# Editing a nanobody against a Yersinia adhesin

The target is an adhesin from Yersinia enterocolitica: MKEFAKKSLAIAVLMMTFGGGAHATVVGSQEVQARKTVERVDVFRVEFDASANKVSEGEQSVDTNVFTLKMSETAPHTEWGFFPVSSSRVGGASGGAMVDVHNPNKKVVLGARNMTWTGGIGREVGWYAEDTKPQFETSLYIPKGTRVDAGEYVFTAKAEVFAN

The starting nanobody, numbered sequentially along its chain: QVQLQESGGGLVQAGGSLRLSCAASGTTSRIVLTGWYRQAPGKEREFVATITRLGLTNYADSVKGRFTISRDNAKNTVYLQMNSLKPEDTAVYYCAVAVKPPNPLKPTKDYWGQGTQVTVSS

In silico complex, binder last:
């Protein structure tokens, strides 16, 4: 997980060592300063938002989007990863789960489009996508046929990008 | 279905080298991760190394710098080059793969080889 390095500067009081005096007819003087941030290149960025569509309670008639995930990395890489935290998991499930904010035992297991849930052989359990492009966009969704109660649901995960 | 055949094990003196091979057959186009694991007598199976389809590698701390995992796509074969072998590397070494199912809602399925014995004498 990477974040922008923010360059914040404490501006030292201007120290003047000049011995010269003011020139004739100076009737005003004011110091000014400004700041400009120069951003790092090669910044891993992640956007994770609720999808725009409305979701109704009950049995879902189609795979129903609930979140959008966008990851960006311009440095070379081969794979993206998305790893729900423990509160957004159900033991034995094939995906992360969104959880009702008022009832932490009420969870809905989600799929992730164009990602593979890895369930074994010594790799951190989560969603992976083999993709070398600088942008990866996908959705998390409620699978068709899932019954969902009305409520406010939260999902928490970490995003990673991998290179050798 | 995927079948795995390990080879290259044997007896070697400490400080020596071996190269293990894991040849995959069957529906190999959906293999997304291949790894090596080992199990010494009386111990739990432990992770050694993995490699993804695009060559991303990962190693257990105990083998970093001594072992190298690699792949030959033309032969559907993954190798484990083991250098500077120590008696504590003695174990049965297993190849395993994670295979992506056609249904994207299902997780990968794991397939394991039968194992190959590596014995490092002092």
């Amino acid at each position: 997980m990477k974040e922008f390095a923010k360059k914040s500067l404490a501006i030292a009081v201007l120290m003047m060592t000049f011995g010269g005096g003011a020139h004739a007819t100076v009737v005003g003087s004011q110091e000014v300063q400004a700041r400009k941030t120069v951003e790092r290149v090669d910044v891993f960025r992640v956007e994770f938002d609720a999808s725009a569509n409305k979701v109704s309670e009950g049995e879902q008639s189609v795979d129903t989007n609930v979140f959008t995930l966008k990851m960006s990395e311009t440095a070379p890489h081969t794979e993206w990863g998305f790893f729900p935290v423990s509160s957004s998991r159900v033991g034995g499930a094939s995906g992360g789960a969104m959880v009702d904010v008022h009832n932490p035992n009420k969870k809905v297991v989600l799929g992730a489009r164009n990602m593979t849930w890895t369930g074994g052989i010594g790799r951190e359990v989560g969603w992976y996508a083999e993709d070398t492009k600088p942008q990866f966009e996908t959705s998390l969704y409620i699978p068709k046929g899932t019954r969902v109660d009305a409520g406010e649901y939260v999902f928490t995960a970490k995003a990673e990008v991998f290179a050798n | 279905q995927v079948q795995l055949q390990e080879s290259g094990g044997g007896l070697v003196q400490a400080g020596g080298s071996l190269r293990l091979s894991c040849a995959a057959s069957g529906t190999t186009s959906r293999i997304v991760l291949t790894g090596w694991y080992r199990q010494a007598p009386g111990k739990e199976r432990e992770f050694v190394a993995t490699i993804t389809r695009l060559g991303l590698t990962n190693y257990a701390d105990s083998v970093k710098g001594r072992f190298t995992i690699s792949r030959d796509n033309a032969k559907n074969t993954v190798y484990l080059q083991m250098n500077s072998l120590k008696p504590e590397d003695t174990a049965v070494y297993y190849c395993a793969v994670a295979v992506k199912p056609p249904n994207p809602l299902k997780p990968t399925k794991d397939y394991w080889g039968q194992g190959t014995q590596v014995t490092v004498s002092s």

Every structure and binding outcome here is predicted by computation rather than measured.

## Step 1: What do G55D in CDR2 and T108Y in CDR3 do together?

Result: The pair is predicted to be strongly deleterious. In the starting template, the binder's G55 and T108 use their backbones to hydrogen-bond with target N164 and W117, respectively. The variant cannot be placed reliably on the target. Larger side chains may crowd these close approaches, but neither edit can be singled out.

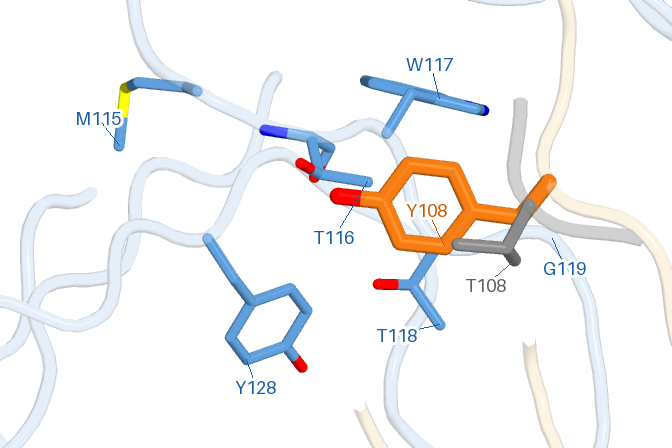
T108Y overlaid on the template's pose, with the old side chain gray, the new one orange, and target residues, including W117 and T118, blue. In every panel, a dashed line is a polar contact in that particular model; some don't hold up in repeat predictions, and the text doesn't count them.

## Step 2: How does L56I in CDR2 fare?

Result: The variant scores far below the template. Binder L56 rests against target F162, A163 and N164, whereas isoleucine yields no dependable binding arrangement. Since the two side chains are alike in size and hydrophobicity, shape probably matters here.

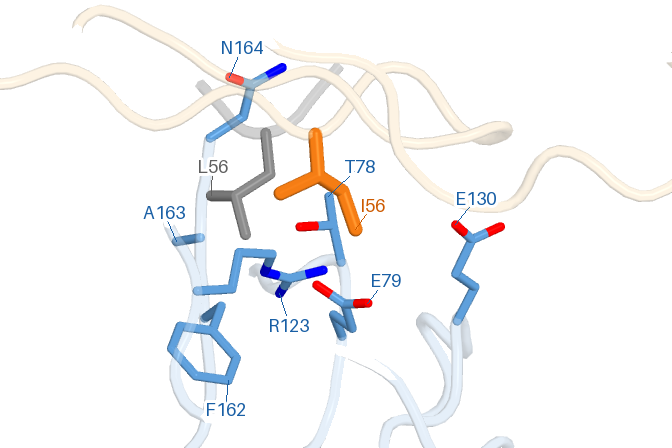
L56I beside target F162, A163 and N164.

## Step 3: What is the effect of L54Q in CDR2?

Result: The nanobody is predicted to bind much more weakly. Its L54 lies against target T78 and E130 and makes a backbone hydrogen bond to E130. With glutamine, the modelled complex becomes uncertain, suggesting that a polar amide cannot replace leucine's fit.

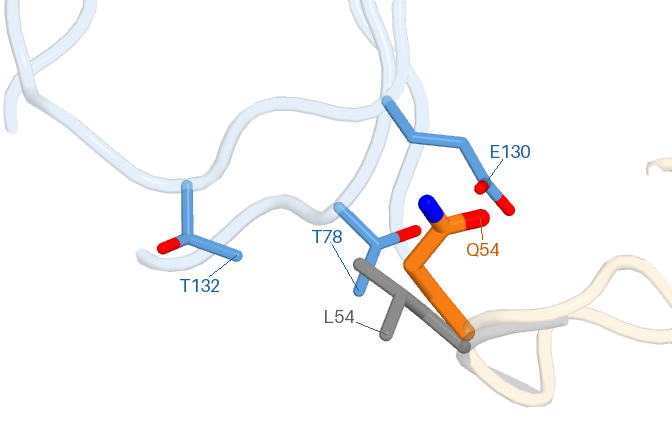
L54Q overlaid on the template's pose, near target T78, E130 and T132.

## Step 4: What happens with T108M in CDR3?

Result: This edit is predicted to destabilize the complex severely. Binder T108 pairs backbone to backbone with target W117. Methionine could in principle keep that bond, yet no convincing placement emerges. Threonine's short, branched side chain may favor the extended backbone that such pairing needs.

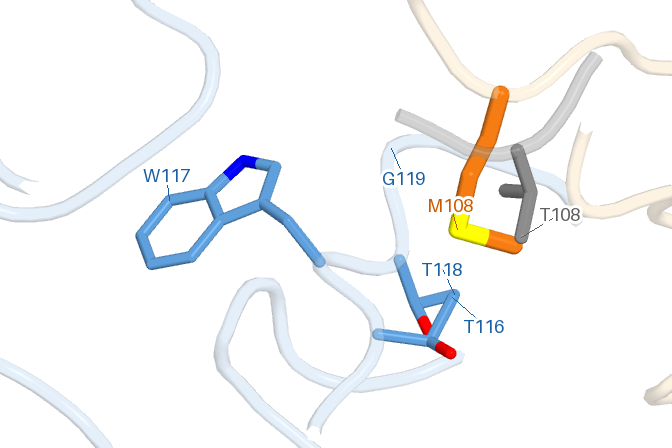
T108M overlaid on the template's pose, near target T116, W117 and T118.

## Step 5: How does K106L in CDR3 fare?

Result: The edit is predicted to be beneficial, and it joins the template. Neither lysine nor leucine keeps up a contact with the target, so direct contacts do not explain the gain. Elsewhere, binder A96 now meets target I121, which may reflect a small shift in how the nanobody sits.

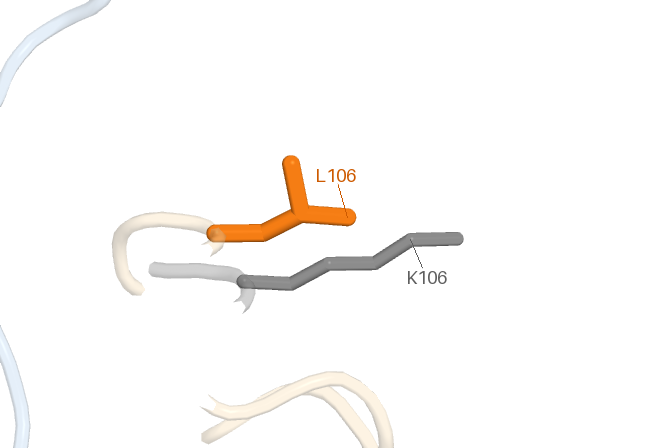
K106L, with no target residue near enough to be drawn.

## Step 6: What does T52E in CDR2 do?

Result: Binding is predicted to be far worse. Binder T52 only grazes target E79, R123 and E130, and the glutamate variant has no trustworthy position on the target. A longer, negatively charged side chain may be repelled by the two target glutamates despite the nearby arginine.

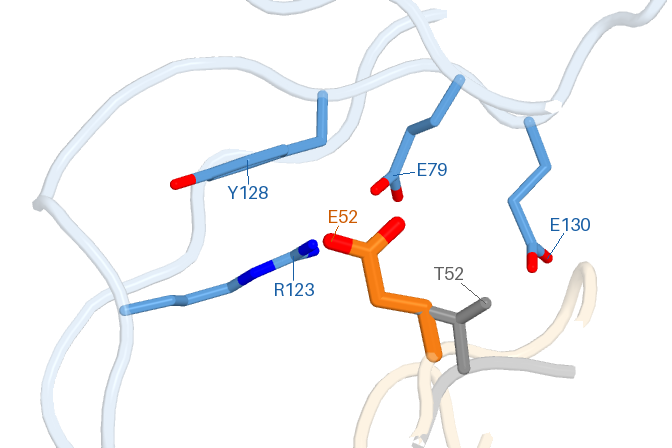
T52E overlaid on the template's pose, among target E79, R123 and E130.

## Step 7: What is the effect of L33F in CDR1?

Result: The variant is predicted to bind more tightly and becomes the template, retaining K106L. Binder L33 sits against target I121 and R123, and phenylalanine keeps both while also reaching G119. Its flat ring plausibly suits the backbone exposed at a glycine. The gain comes even though binder Y37 loses a hydrogen bond to the backbone of target G122, and binder A96 and A98 part from target I121.

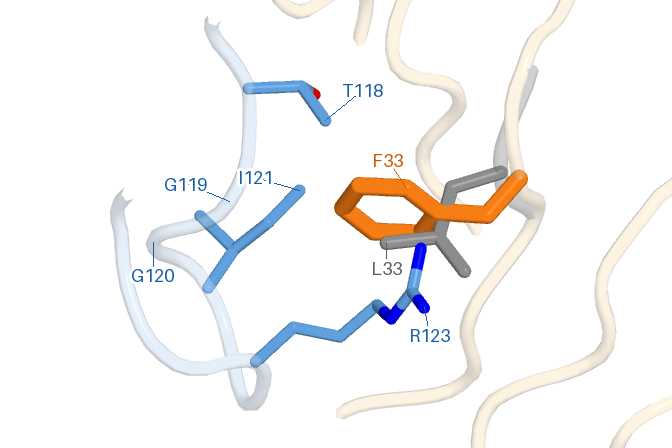
L33F beside target G119, I121 and R123.

## Step 8: What happens with T108F in CDR3?

Result: This edit is predicted to be highly deleterious. In the current template, binder T108 both touches and hydrogen-bonds to target T118, alongside its backbone pairing with W117. Phenylalanine leaves the binding mode unresolved, perhaps because it adds bulk and removes the hydroxyl.

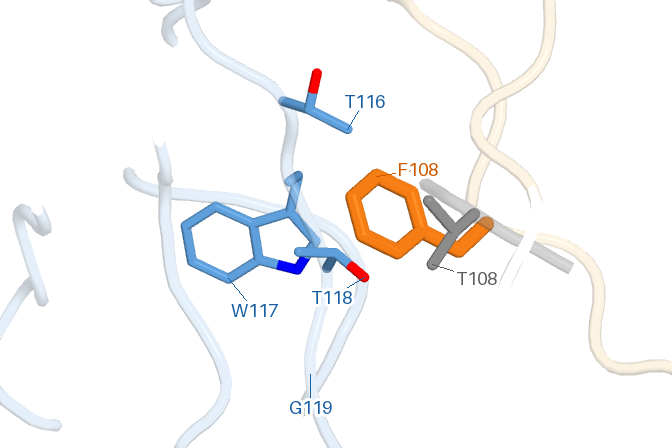
T108F overlaid on the template's pose, near target W117 and T118.

## Step 9: What does L56R in CDR2 do?

Result: The design scores far below the template. Binder L56 nestles against target E79, F162, A163 and N164. Arginine still touches E79 and F162 and forms a salt bridge with E79, but it gives up A163 and N164 and brings its positive charge close to target R123. Binder L54 also loses contact with target T78. Repulsion and lost packing probably outweigh the salt bridge.

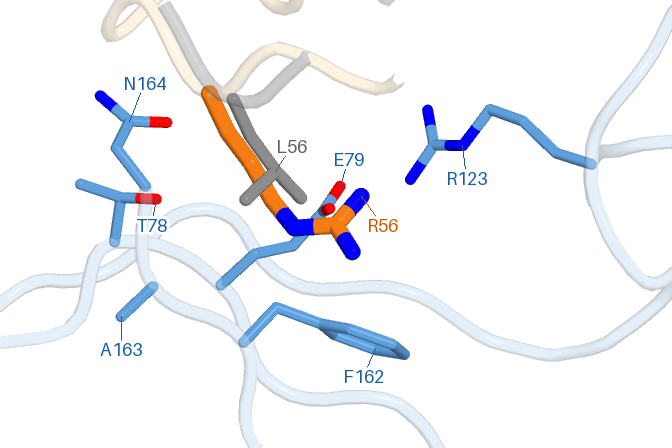
L56R among target E79, R123 and F162.

## Step 10: How does T108L in CDR3 fare?

Result: The nanobody is predicted to bind far more weakly. Where its T108 hydrogen-bonds to target W117 and T118, leucine gives no reliable complex. Methionine, phenylalanine and leucine have each fared badly alone, suggesting that this spot along the target strand needs threonine's compact shape, its hydroxyl, or both.

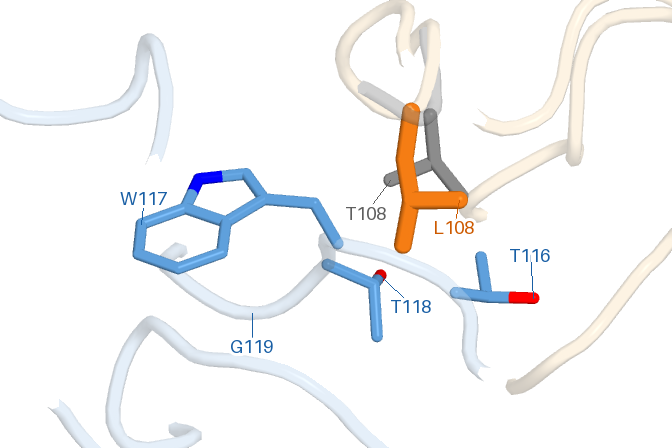
T108L overlaid on the template's pose, near target W117 and T118.

## Step 11: What comes of T57N in CDR2 with A98E in CDR3?

Result: Together they are predicted to destabilize the complex greatly. Binder N57 keeps the backbone hydrogen bond to target N164 but loses the additional bond that threonine makes there. Binder A98 only brushes target T118, whereas E98 hydrogen-bonds to T118 and the G119 backbone, lies against G119 and I121, and forms a salt bridge with R123.

Elsewhere, binder T52 gains packing and a hydrogen bond with target E79. However, binder F33 and F47 lose contact with target G119 and G122, respectively, and binder R53 loses its backbone hydrogen bond to target E130. These losses, or the cost of burying a charge, may outweigh the new interactions, though each edit's share is unknown.

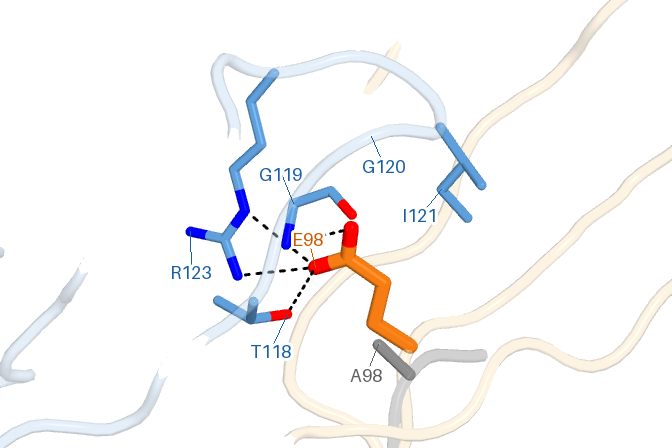
A98E beside target T118, G119, I121 and R123.

## Step 12: What do T50S and L54Y in CDR2 do together?

Result: The variant is predicted to bind much worse. Binder T50 makes only glancing contact with target I121 and R123, while binder L54 engages target T78 and E130. The edited nanobody's placement is too uncertain to assign contacts. Given step 3, losing leucine is a plausible cause, but the serine may contribute.

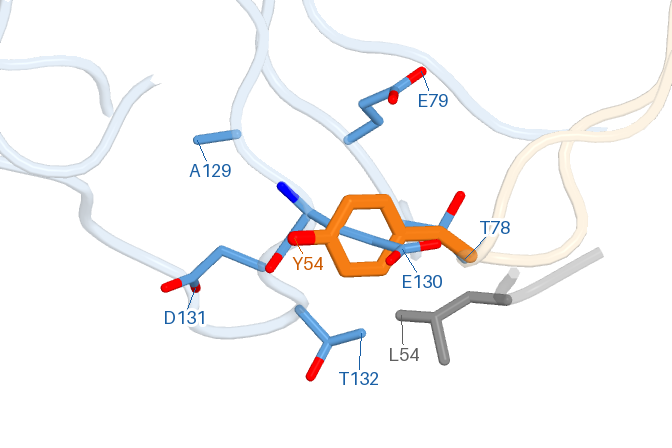
L54Y overlaid on the template's pose, near target T78, E130 and T132.

## Step 13: What comes of F33A in CDR1 with L56R in CDR2?

Result: The combination scores far below the template. Alanine removes the binder ring that covers target G119, I121 and R123, while arginine replaces the leucine beside target E79 and F162 to N164. No well-defined complex results. L56R is already strongly deleterious alone in the predictions, so this step says little about alanine itself.

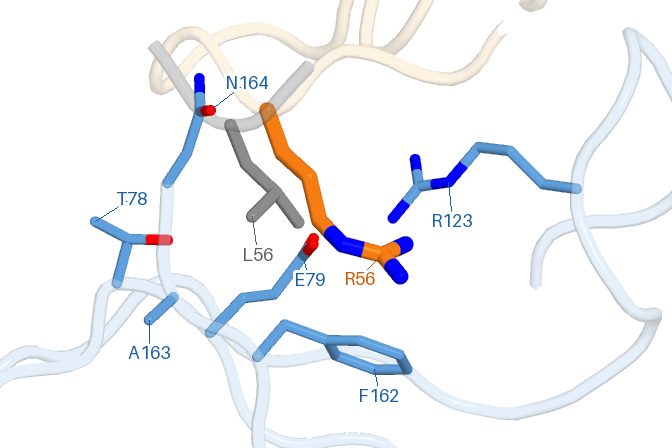
L56R near target E79, R123, F162 and N164.

## Step 14: What is the effect of F33I in CDR1?

Result: The edit is predicted to be deleterious, though less severely than the earlier losses. Isoleucine keeps phenylalanine's contacts with target I121 and R123 but, like the original leucine, misses G119. Binder Y37 shifts its hydrogen bond from the backbone of target I121 to that of G122, and binder T50 now meets I121. The comparison suggests that the ring's extra reach is useful.

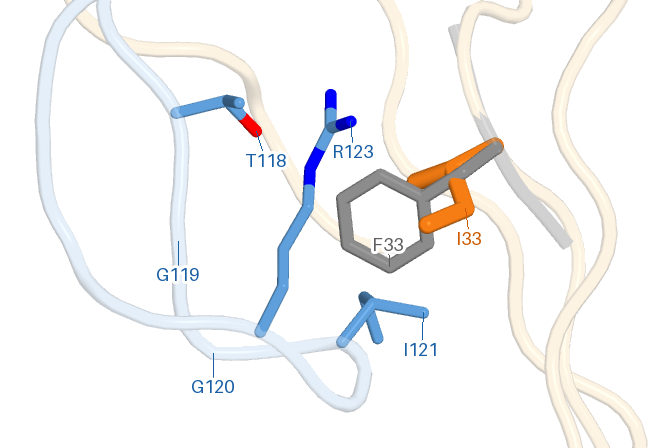
F33I beside target G119, I121 and R123.

## Step 15: What do S29D in CDR1 and L105F in CDR3 do together?

Result: The pair is predicted to stabilize the complex, and both edits enter the template. Binder position 29 has no lasting target contact as either serine or aspartate. Binder L105 leans on target Y141 and P143, whereas F105 keeps P143 and exchanges Y141 for V109 and G111. The ring may fit this largely nonpolar patch better, but an indirect contribution from S29D cannot be excluded.

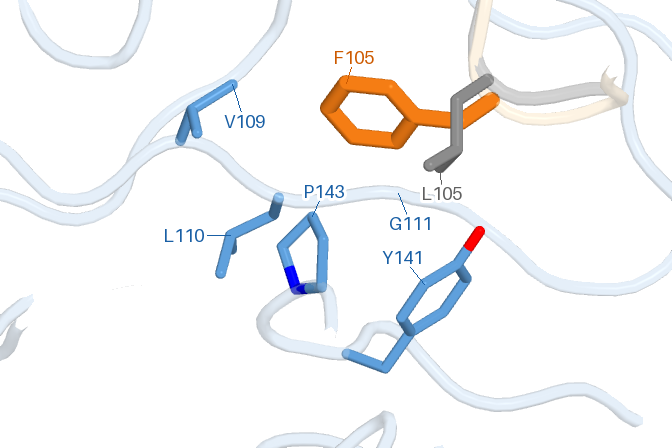
L105F among target V109, G111, Y141 and P143.

## What does this target want from a binder?

The best design carries S29D, L33F, L105F and K106L and is predicted to bind far better than the starting nanobody, with a confidently modelled interface.

Its sequence: QVQLQESGGGLVQAGGSLRLSCAASGTTDRIVFTGWYRQAPGKEREFVATITRLGLTNYADSVKGRFTISRDNAKNTVYLQMNSLKPEDTAVYYCAVAVKPPNPFLPTKDYWGQGTQVTVSS

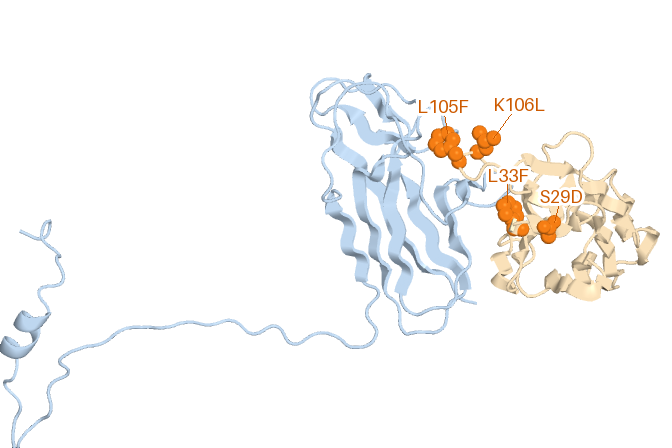
The final complex, with the target pale blue, the binder pale orange, and side chains that differ from the start as orange spheres.

The predictions favor a hydrophobic, aromatic surface around target I121. Binder F33 spans target T118, G119, I121 and R123, and scores above leucine or isoleucine. Binder Y37, D110 and W112 also contact I121, while binder F47 covers target G122, though these positions are untested.

In CDR2, they favor the starting residues. Binder T52, R53 and L54 hydrogen-bond to target E130, and binder G55 and T57 to target N164. Leucine is the preferred side chain among those tried at binder position 54, against target T78, and at 56, against target E79 and F162 to N164.

In CDR3, they favor a small, hydroxyl-bearing threonine at 108, bonded to target W117 and T118. Leucine scores above lysine at binder position 106 without a persistent target contact. Binder F105 appears to suit target V109, G111 and P143, though it is tested only alongside S29D.

The predictions argue against large hydrophobic side chains at binder position 108, glutamate at 52, glutamine at 54, and isoleucine or arginine at 56. They also caution against trading existing packing and hydrogen bonds for a salt bridge, since both variants that make such a trade score far below their template.